The target is a SnoaL-like domain-containing protein from Gammaproteobacteria, and the sequence used may cover just one domain. Its binding site combines an exposed strand edge with a neighbouring hydrophobic surface, a short helix and a loop.

Target sequence: MRVITLCFTMLLSCAVTANQYVFETWVENMTQCALKFDAEPNIHWDGKSELPISFQQVQAIFSSWAESNLVAGEAAHVTSYELASVAADGLAMNHWVFKIKYVVFENNVPSASFNRKVALNLSGQIIEADCGI

Starting minibinder, 91 residues: QKRRFRIELEFRPGDDDNEVEVVIYVAEEDDDDDDDDDDDNGVYVSFVHRFYAPPDMDPEQMGELFQDAFDAFRKFRRAYEERRERRRRRQ

In silico complex, binder last:
Amino acid sequence: MRVITLCFTMLLSCAVTANQYVFETWVENMTQCALKFDAEPNIHWDGKSELPISFQQVQAIFSSWAESNLVAGEAAHVTSYELASVAADGLAMNHWVFKIKYVVFENNVPSASFNRKVALNLSGQIIEADCGI
Amino acid sequence: QKRRFRIELEFRPGDDDNEVEVVIYVAEEDDDDDDDDDDDNGVYVSFVHRFYAPPDMDPEQMGELFQDAFDAFRKFRRAYEERRERRRRRQ
């Protein structure tokens, strides 16, 4: 009985922590997917001044990530770049991210997969979608 | 307080195989305000810019397009905010 009580308390605590910093959710192939920050971003941009990261850098970072995360014969074709201000539980303020939607081609044939999505923060860090949460 | 907007660069099929439609969206979404009849609150500023480009536009060209669109948006937004501030000072 004491072991069960401790496990219940721990499970409740873990559930609350697991939702922290999530800024986007969606359903893909009947699976819940999310984007979340690992920690509150430390670059703060006012939405008016010059971007802290150039668009060429965004493209280069995505290309490098895609090359490492796709297998031979696959290529990513970007369908959308989006710069957006996002909010999440546990953050002290809104933060800006790039959201990148892309389709994977396999041997020059579009994959049957839906459009995939990643984000990139203003420090140049890729935020991968976590599906199955 | 929370201001939300997005700039999206989207690639769509063109009218034939030799072009791609590039669409630039700028949208400003609702902020978390207490709803009232103040016309200055909750104003949406958005525009759409569309043009056709070669289907093989390289990453550097795409970067220049995004940067140009972003710079244009900043100019419009700055001018809009300055005009709005002038109006408030008159009132």

All structures and outcomes below are predictions from a structural model, plausible but untested by experiment.

At the start, the binder's first strand pairs with the target's strand edge: binder F5, I7, L9 and F11 form backbone hydrogen bonds with target S85, L83, Y81 and T79, respectively. The binder's first helix runs from target Q59, across F55, F98, L51 and W45, to the loop around target K48. Each variant is made from, and compared with, the best design so far, called the reference.

## Variant 1: E8Y and F70I

With E8Y in the binder's strand and F70I in its helix, the modelled interface is essentially unchanged. Tyrosine removes a negative charge beside target E82 but gives up a hydrogen bond to target S80. Isoleucine meets the same target residues as phenylalanine, W45, L51 and L83, so these contacts appear not to require a ring. Neither swap is kept.

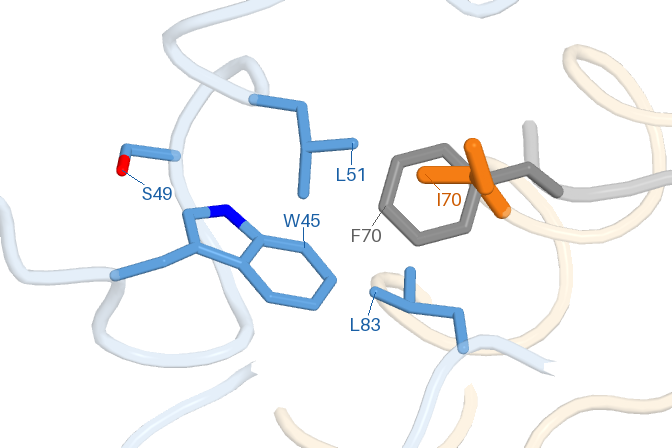
Binder swap F70I beside target W45, L51 and L83, with the old side chain in gray, the new one in orange and target residues in blue. The close-ups each come from a single predicted structure, whose polar contacts are dashed; only those that persist from model to model count as bonds in the text.

## Variant 2: E64D and R74G

The helix swaps E64D and R74G leave the modelled interaction about as strong as before. Binder position 64 has no lasting target contact in either form. Glycine loses the arginine's hydrogen bond to the target K48 backbone and its contact with target S49, which suggests that both are dispensable. The starting design remains the reference.

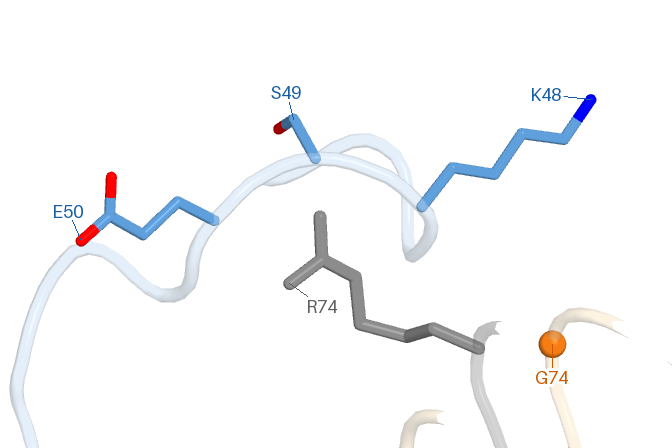
Binder swap R74G next to target K48, S49 and E50.

## Variant 3: R4K and F66Y

When R4K is combined with F66Y, the modelled interface deteriorates. In the reference, binder R4 on the strand only grazes target S85 and N94, while binder F66 on the helix rests against target F55 and F98. An added hydroxyl may be unwelcome among those rings, but the variant cannot be placed reliably on the target, so its contacts offer no explanation. Both swaps are dropped.

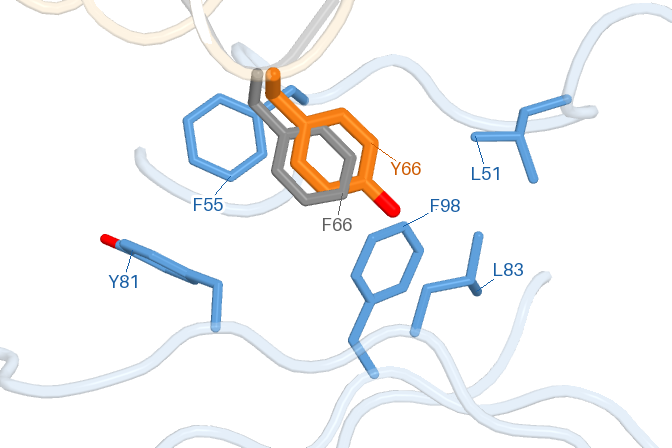
Binder swap F66Y among target L51, F55, Y81, L83 and F98.

## Variant 4: D31V

D31V makes no appreciable difference to the modelled interface. The residue lies in a binder loop, where neither the charged aspartate nor the nonpolar valine stays in contact with the target. The swap is not retained.

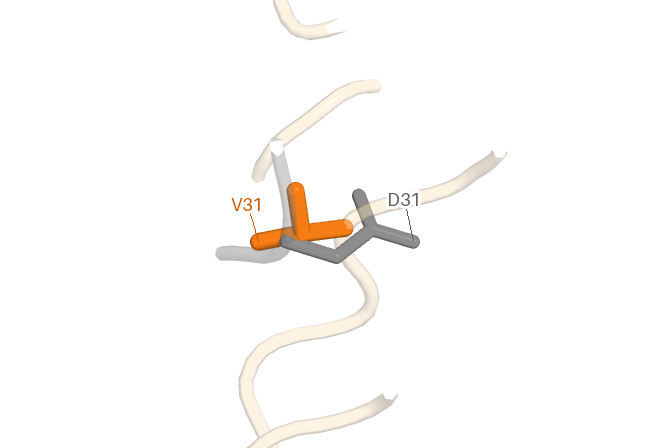
Binder swap D31V, with no target residue near enough to be drawn.

## Variant 5: M62I and G63A

With M62I and G63A, neighbours early in the binder's helix, the modelled interaction gets much stronger. Methionine only brushes target F55 and Q59, whereas isoleucine packs against target F55 and Y81. Glycine offers a backbone hydrogen bond to target Q59, whereas alanine lies against target F55 and Q56. Binder F66 also gains contact with target L83.

The likely reason is fuller nonpolar packing around target F55, perhaps helped by alanine's greater preference for a helix. The share of each swap is unknown. Both are carried forward in the new reference.

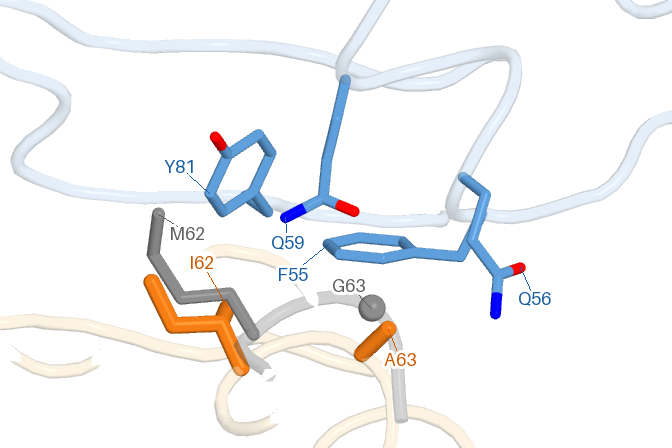
Binder swaps M62I and G63A with target F55, Q56, Q59 and Y81.

## Variant 6: R6S and I7L

The strand receives R6S and I7L, and the modelled interface improves. Serine keeps the arginine's contact with target E82 but not with A84. Leucine preserves the backbone hydrogen bond to target L83, though it lacks the isoleucine's packing on that residue. These contacts do not explain the gain, and neither swap can be credited alone. The variant becomes the reference.

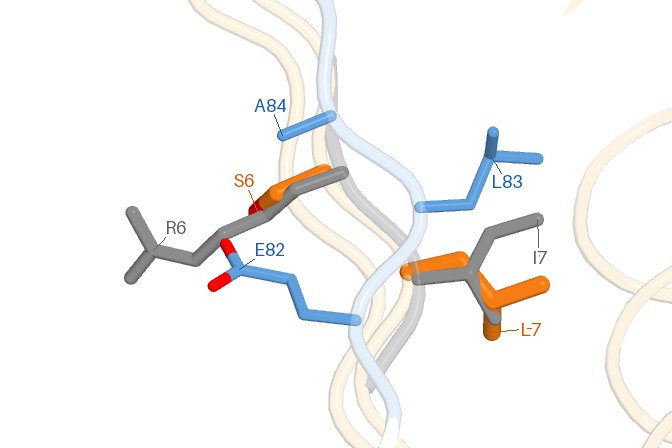
Binder swaps R6S and I7L alongside target E82, L83 and A84.

## Variant 7: I62V and R74K

After the helix swaps I62V and R74K, the modelled interaction holds roughly steady. The shorter valine still touches target F55 but no longer reaches Y81. Lysine stays against target K48 and trades the arginine's hydrogen bond to that residue's backbone for a salt bridge with target E50. The effects may each be small or may cancel, and the reference stands.

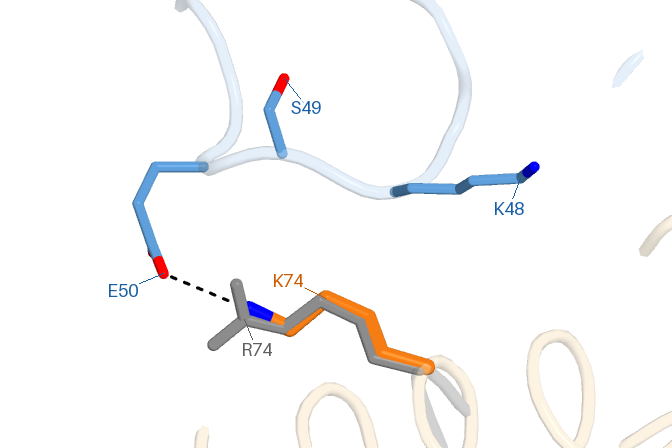
Binder swap R74K near target K48, S49 and E50.

## Variant 8: F73N

F73N makes the modelled interaction weaker. From the binder's helix, phenylalanine packs against target W96, while the small, polar asparagine finds no stable partner. The salt bridge from binder E81 to target K48 also disappears. The ring probably covers the tryptophan's nonpolar surface and may help seat the rest of the helix. The binder keeps F73.

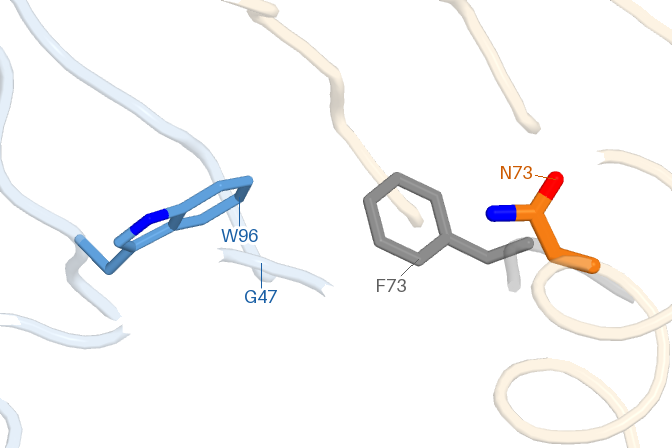
Binder swap F73N with target G47 and W96.

## Variant 9: F66H

With F66H alone, the modelled interface deteriorates sharply. Phenylalanine sits among target F55, L83 and F98, whereas histidine keeps F55 and exchanges the other two for target Y81. Nearby contacts rearrange: binder I62 leaves target F55 and meets target Q59, while binder F70 picks up F55. A smaller, more polar ring appears to suit this hydrophobic cluster poorly. The swap is discarded.

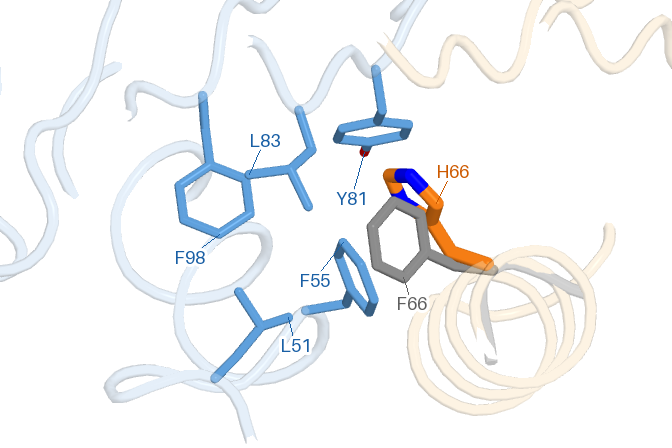
Binder swap F66H amid target L51, F55, Y81, L83 and F98.

## Variant 10: L9I

The strand swap L9I leaves the modelled interface much as it was. Both isomers form the backbone hydrogen bond with target Y81. Elsewhere, gains such as binder F66 reaching target L51 accompany losses such as binder F5 leaving target W96. The reference keeps its leucine.

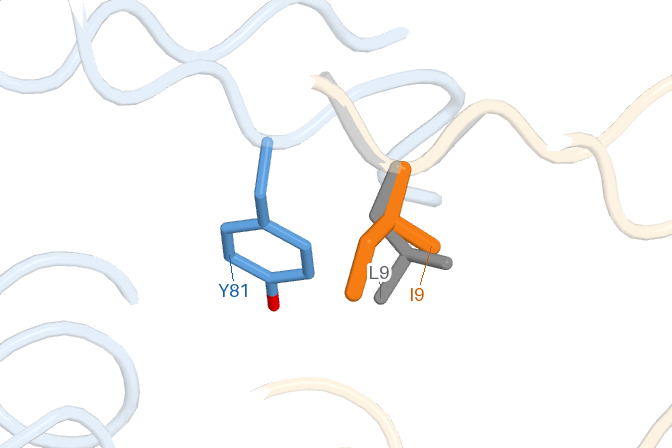
Binder swap L9I opposite target Y81.

## Variant 11: L7H and F66Y

When L7H accompanies F66Y, the modelled interaction gets much weaker. Histidine retains the strand's backbone bond to target L83 and packs against it. Tyrosine keeps target F55 but trades target L83 and F98 for Y81, as histidine does at this position in variant 9. The binder shifts, losing its hydrogen bonds from F5 to target S85 and from P59 to target Q59. Added polarity at either position could be responsible, and neither swap is kept.

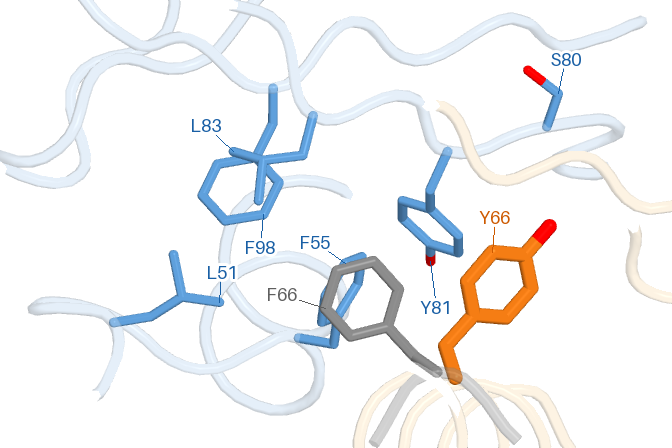
Binder swap F66Y with target F55, Y81, L83, F98 and their neighbours.

## Variant 12: L7V and L9T

With L7V and L9T in the binder's strand, the modelled interface deteriorates severely. The pairing slips: valine bonds to the backbone of target Y81 instead of L83, and threonine, having lost Y81, only skims target T79. The hydrogen bonds from binder F5 to target S85 and from binder E8 to target S80 also break. Although the leucines engage the target through their backbones, their nonpolar bulk may help hold the strand in register. Both stay in the reference.

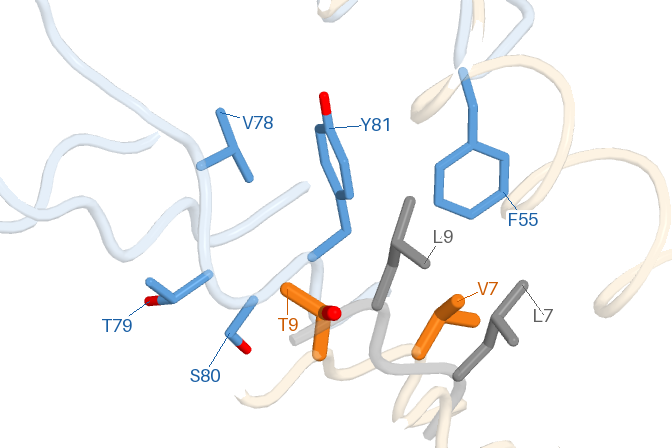
Binder swaps L7V and L9T near target F55, T79 and Y81, with the old binder laid onto the new pose.

## Variant 13: P59I

P59I has little effect on the modelled interaction. Proline, near the start of the binder's helix, makes a backbone hydrogen bond to target Q59, whereas isoleucine has only glancing contact with it. That bond seems to matter little by itself. The swap is not adopted.

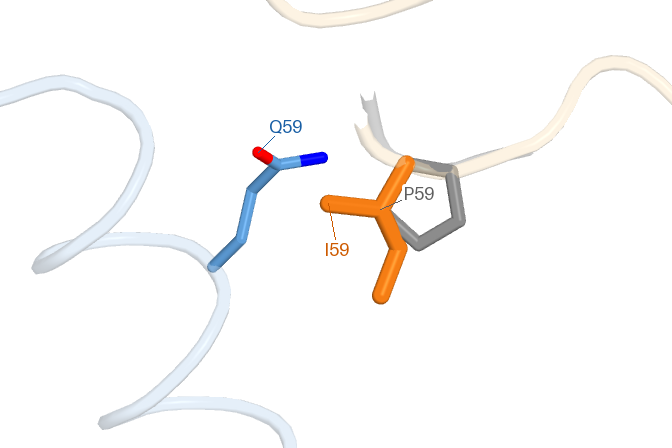
Binder swap P59I beside target Q59.

## Variant 14: F5I

After F5I in the binder's strand, the modelled interface is about the same. Isoleucine preserves both the backbone bond to target S85 and the packing on target W96, although binder A63 loses touch with target F55. An aliphatic side chain apparently serves as well as a ring here. The reference is unchanged.

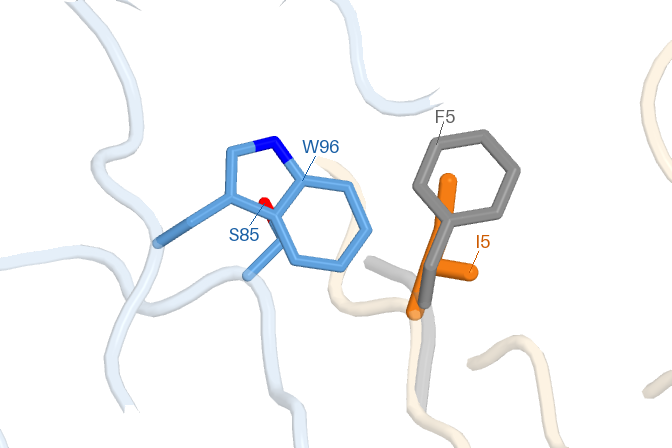
Binder swap F5I with target S85 and W96.

## Variant 15: L7A and F11L

The strand swaps L7A and F11L make the modelled interaction far weaker. Their backbone bonds to target L83 and T79 survive, but leucine lacks the phenylalanine's packing on target T79 and Y81. The binder moves, its F5 losing the bond to target S85 and its I62 leaving target F55. Reduced side-chain bulk is a plausible cause, though it cannot be assigned to one position. Both swaps are dropped.

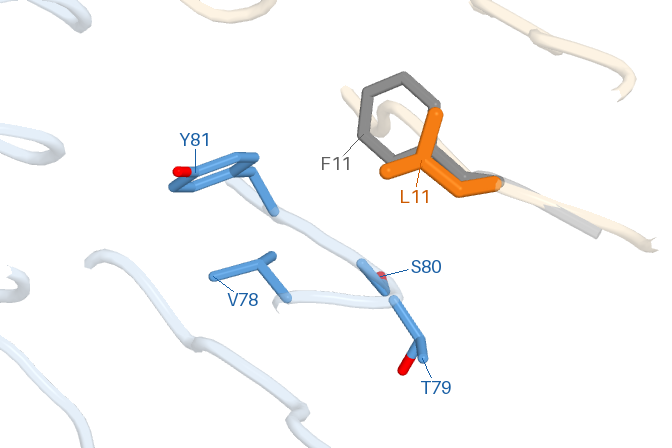
Binder swap F11L along target V78, T79, S80 and Y81.

## Variant 16: P59A and F73E

With P59A and F73E in the binder's helix, the modelled interface deteriorates. Alanine loses the hydrogen bond to target Q59, and glutamate loses the packing on target W96 without finding another partner. Variants 8 and 13 make the missing ring the likelier cause, but this pair does not isolate it. Neither swap goes forward.

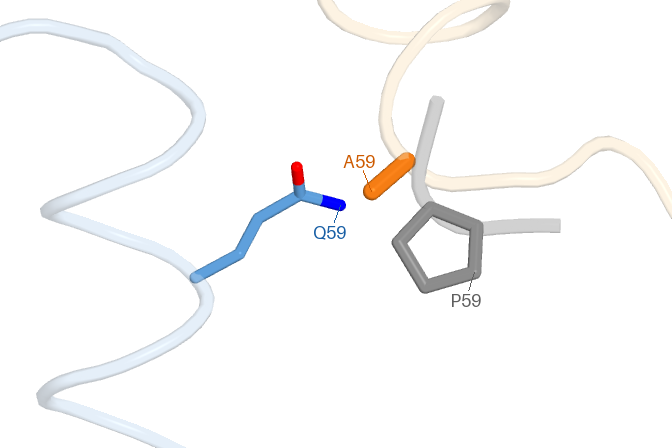
Binder swap P59A next to target Q59.

## Variant 17: E81D

E81D, late in the binder's helix, makes the modelled interaction stronger. Glutamate both packs against target K48 and forms a salt bridge with it, while the shorter aspartate keeps only the salt bridge. Elsewhere, binder R4 gains contact with target V86 and A87, and binder F5 leaves target W96. A less flexible acid may pair with the lysine at a lower entropic cost, though the contacts do not establish this. The swap enters the reference.

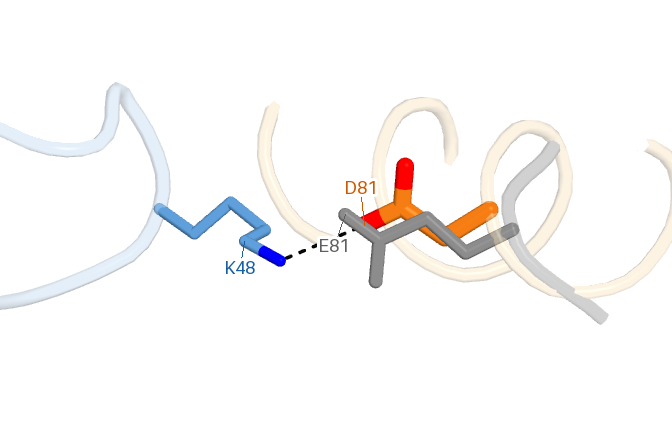
Binder swap E81D with target K48.

## Variant 18: R89A

R89A leaves the modelled interaction at about the same strength. The position lies at the far end of the binder's helix, where neither arginine nor alanine has a persistent target contact. The swap is not kept.

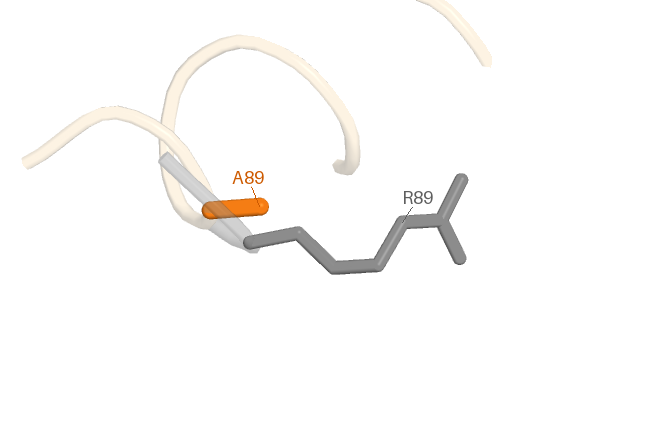
Binder swap R89A, with no target residue close enough to show.

## Variant 19: Q67N

With Q67N in the binder's helix, the modelled interface neither improves nor deteriorates noticeably. Glutamine makes no sustained target contact, and the similarly polar asparagine merely brushes target F55 and Q56. The reference stands.

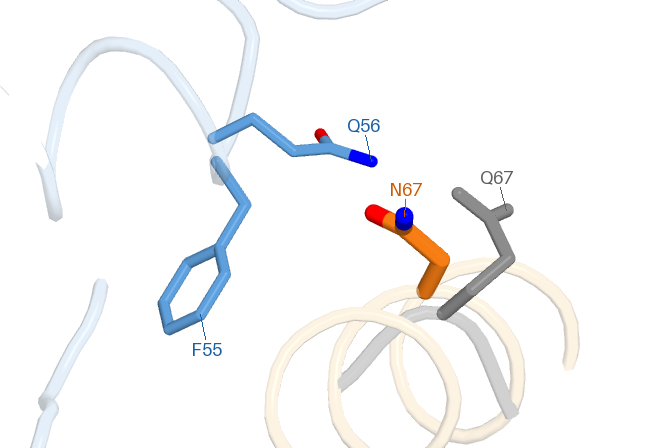
Binder swap Q67N near target F55 and Q56.

## What the predictions favor

The best design overall is variant 17, which carries R6S, I7L, M62I, G63A and E81D. Its interface is predicted with confidence, and its modelled interaction is much stronger than that of the starting design.

Final sequence: QKRRFSLELEFRPGDDDNEVEVVIYVAEEDDDDDDDDDDDNGVYVSFVHRFYAPPDMDPEQIAELFQDAFDAFRKFRRAYDERRERRRRRQ

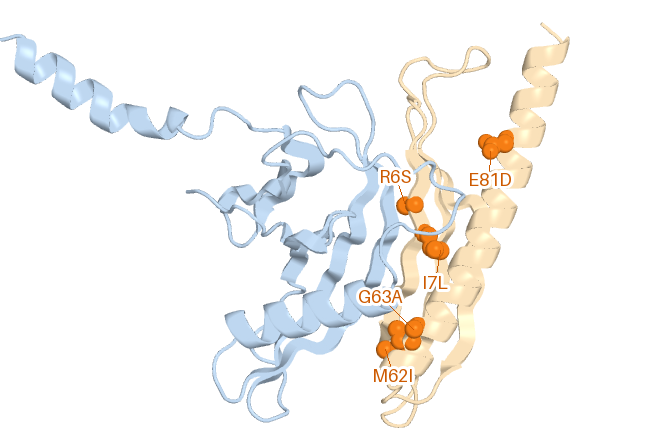
The final complex, with the target in pale blue, the binder in pale orange and the side chains that differ from the start as orange spheres.

The predictions favor a binder strand whose positions 5, 7, 9 and 11 pair with the backbone of target S85, L83, Y81 and T79. Large nonpolar side chains suit these binder positions: phenylalanine or isoleucine at 5, leucine or isoleucine at 7 and 9, and phenylalanine at 11.

On the binder's helix, they favor F66 against target F55, L83 and F98, and F73 against target W96. Binder I62 and A63, which together bring the largest gain, add packing around target F55, and a hydrophobic residue at binder position 70 covers target W45, L51 and L83. An acid at binder position 81 pairs with target K48, with aspartate preferred over glutamate.

The predictions argue against polar replacements at binder positions 66 and 73, and against shrinking the side chain at position 7 together with that at 9 or 11. They show little to gain from the swaps at binder positions 31, 59, 67 and 89, which lie at the edge of the interface or away from it.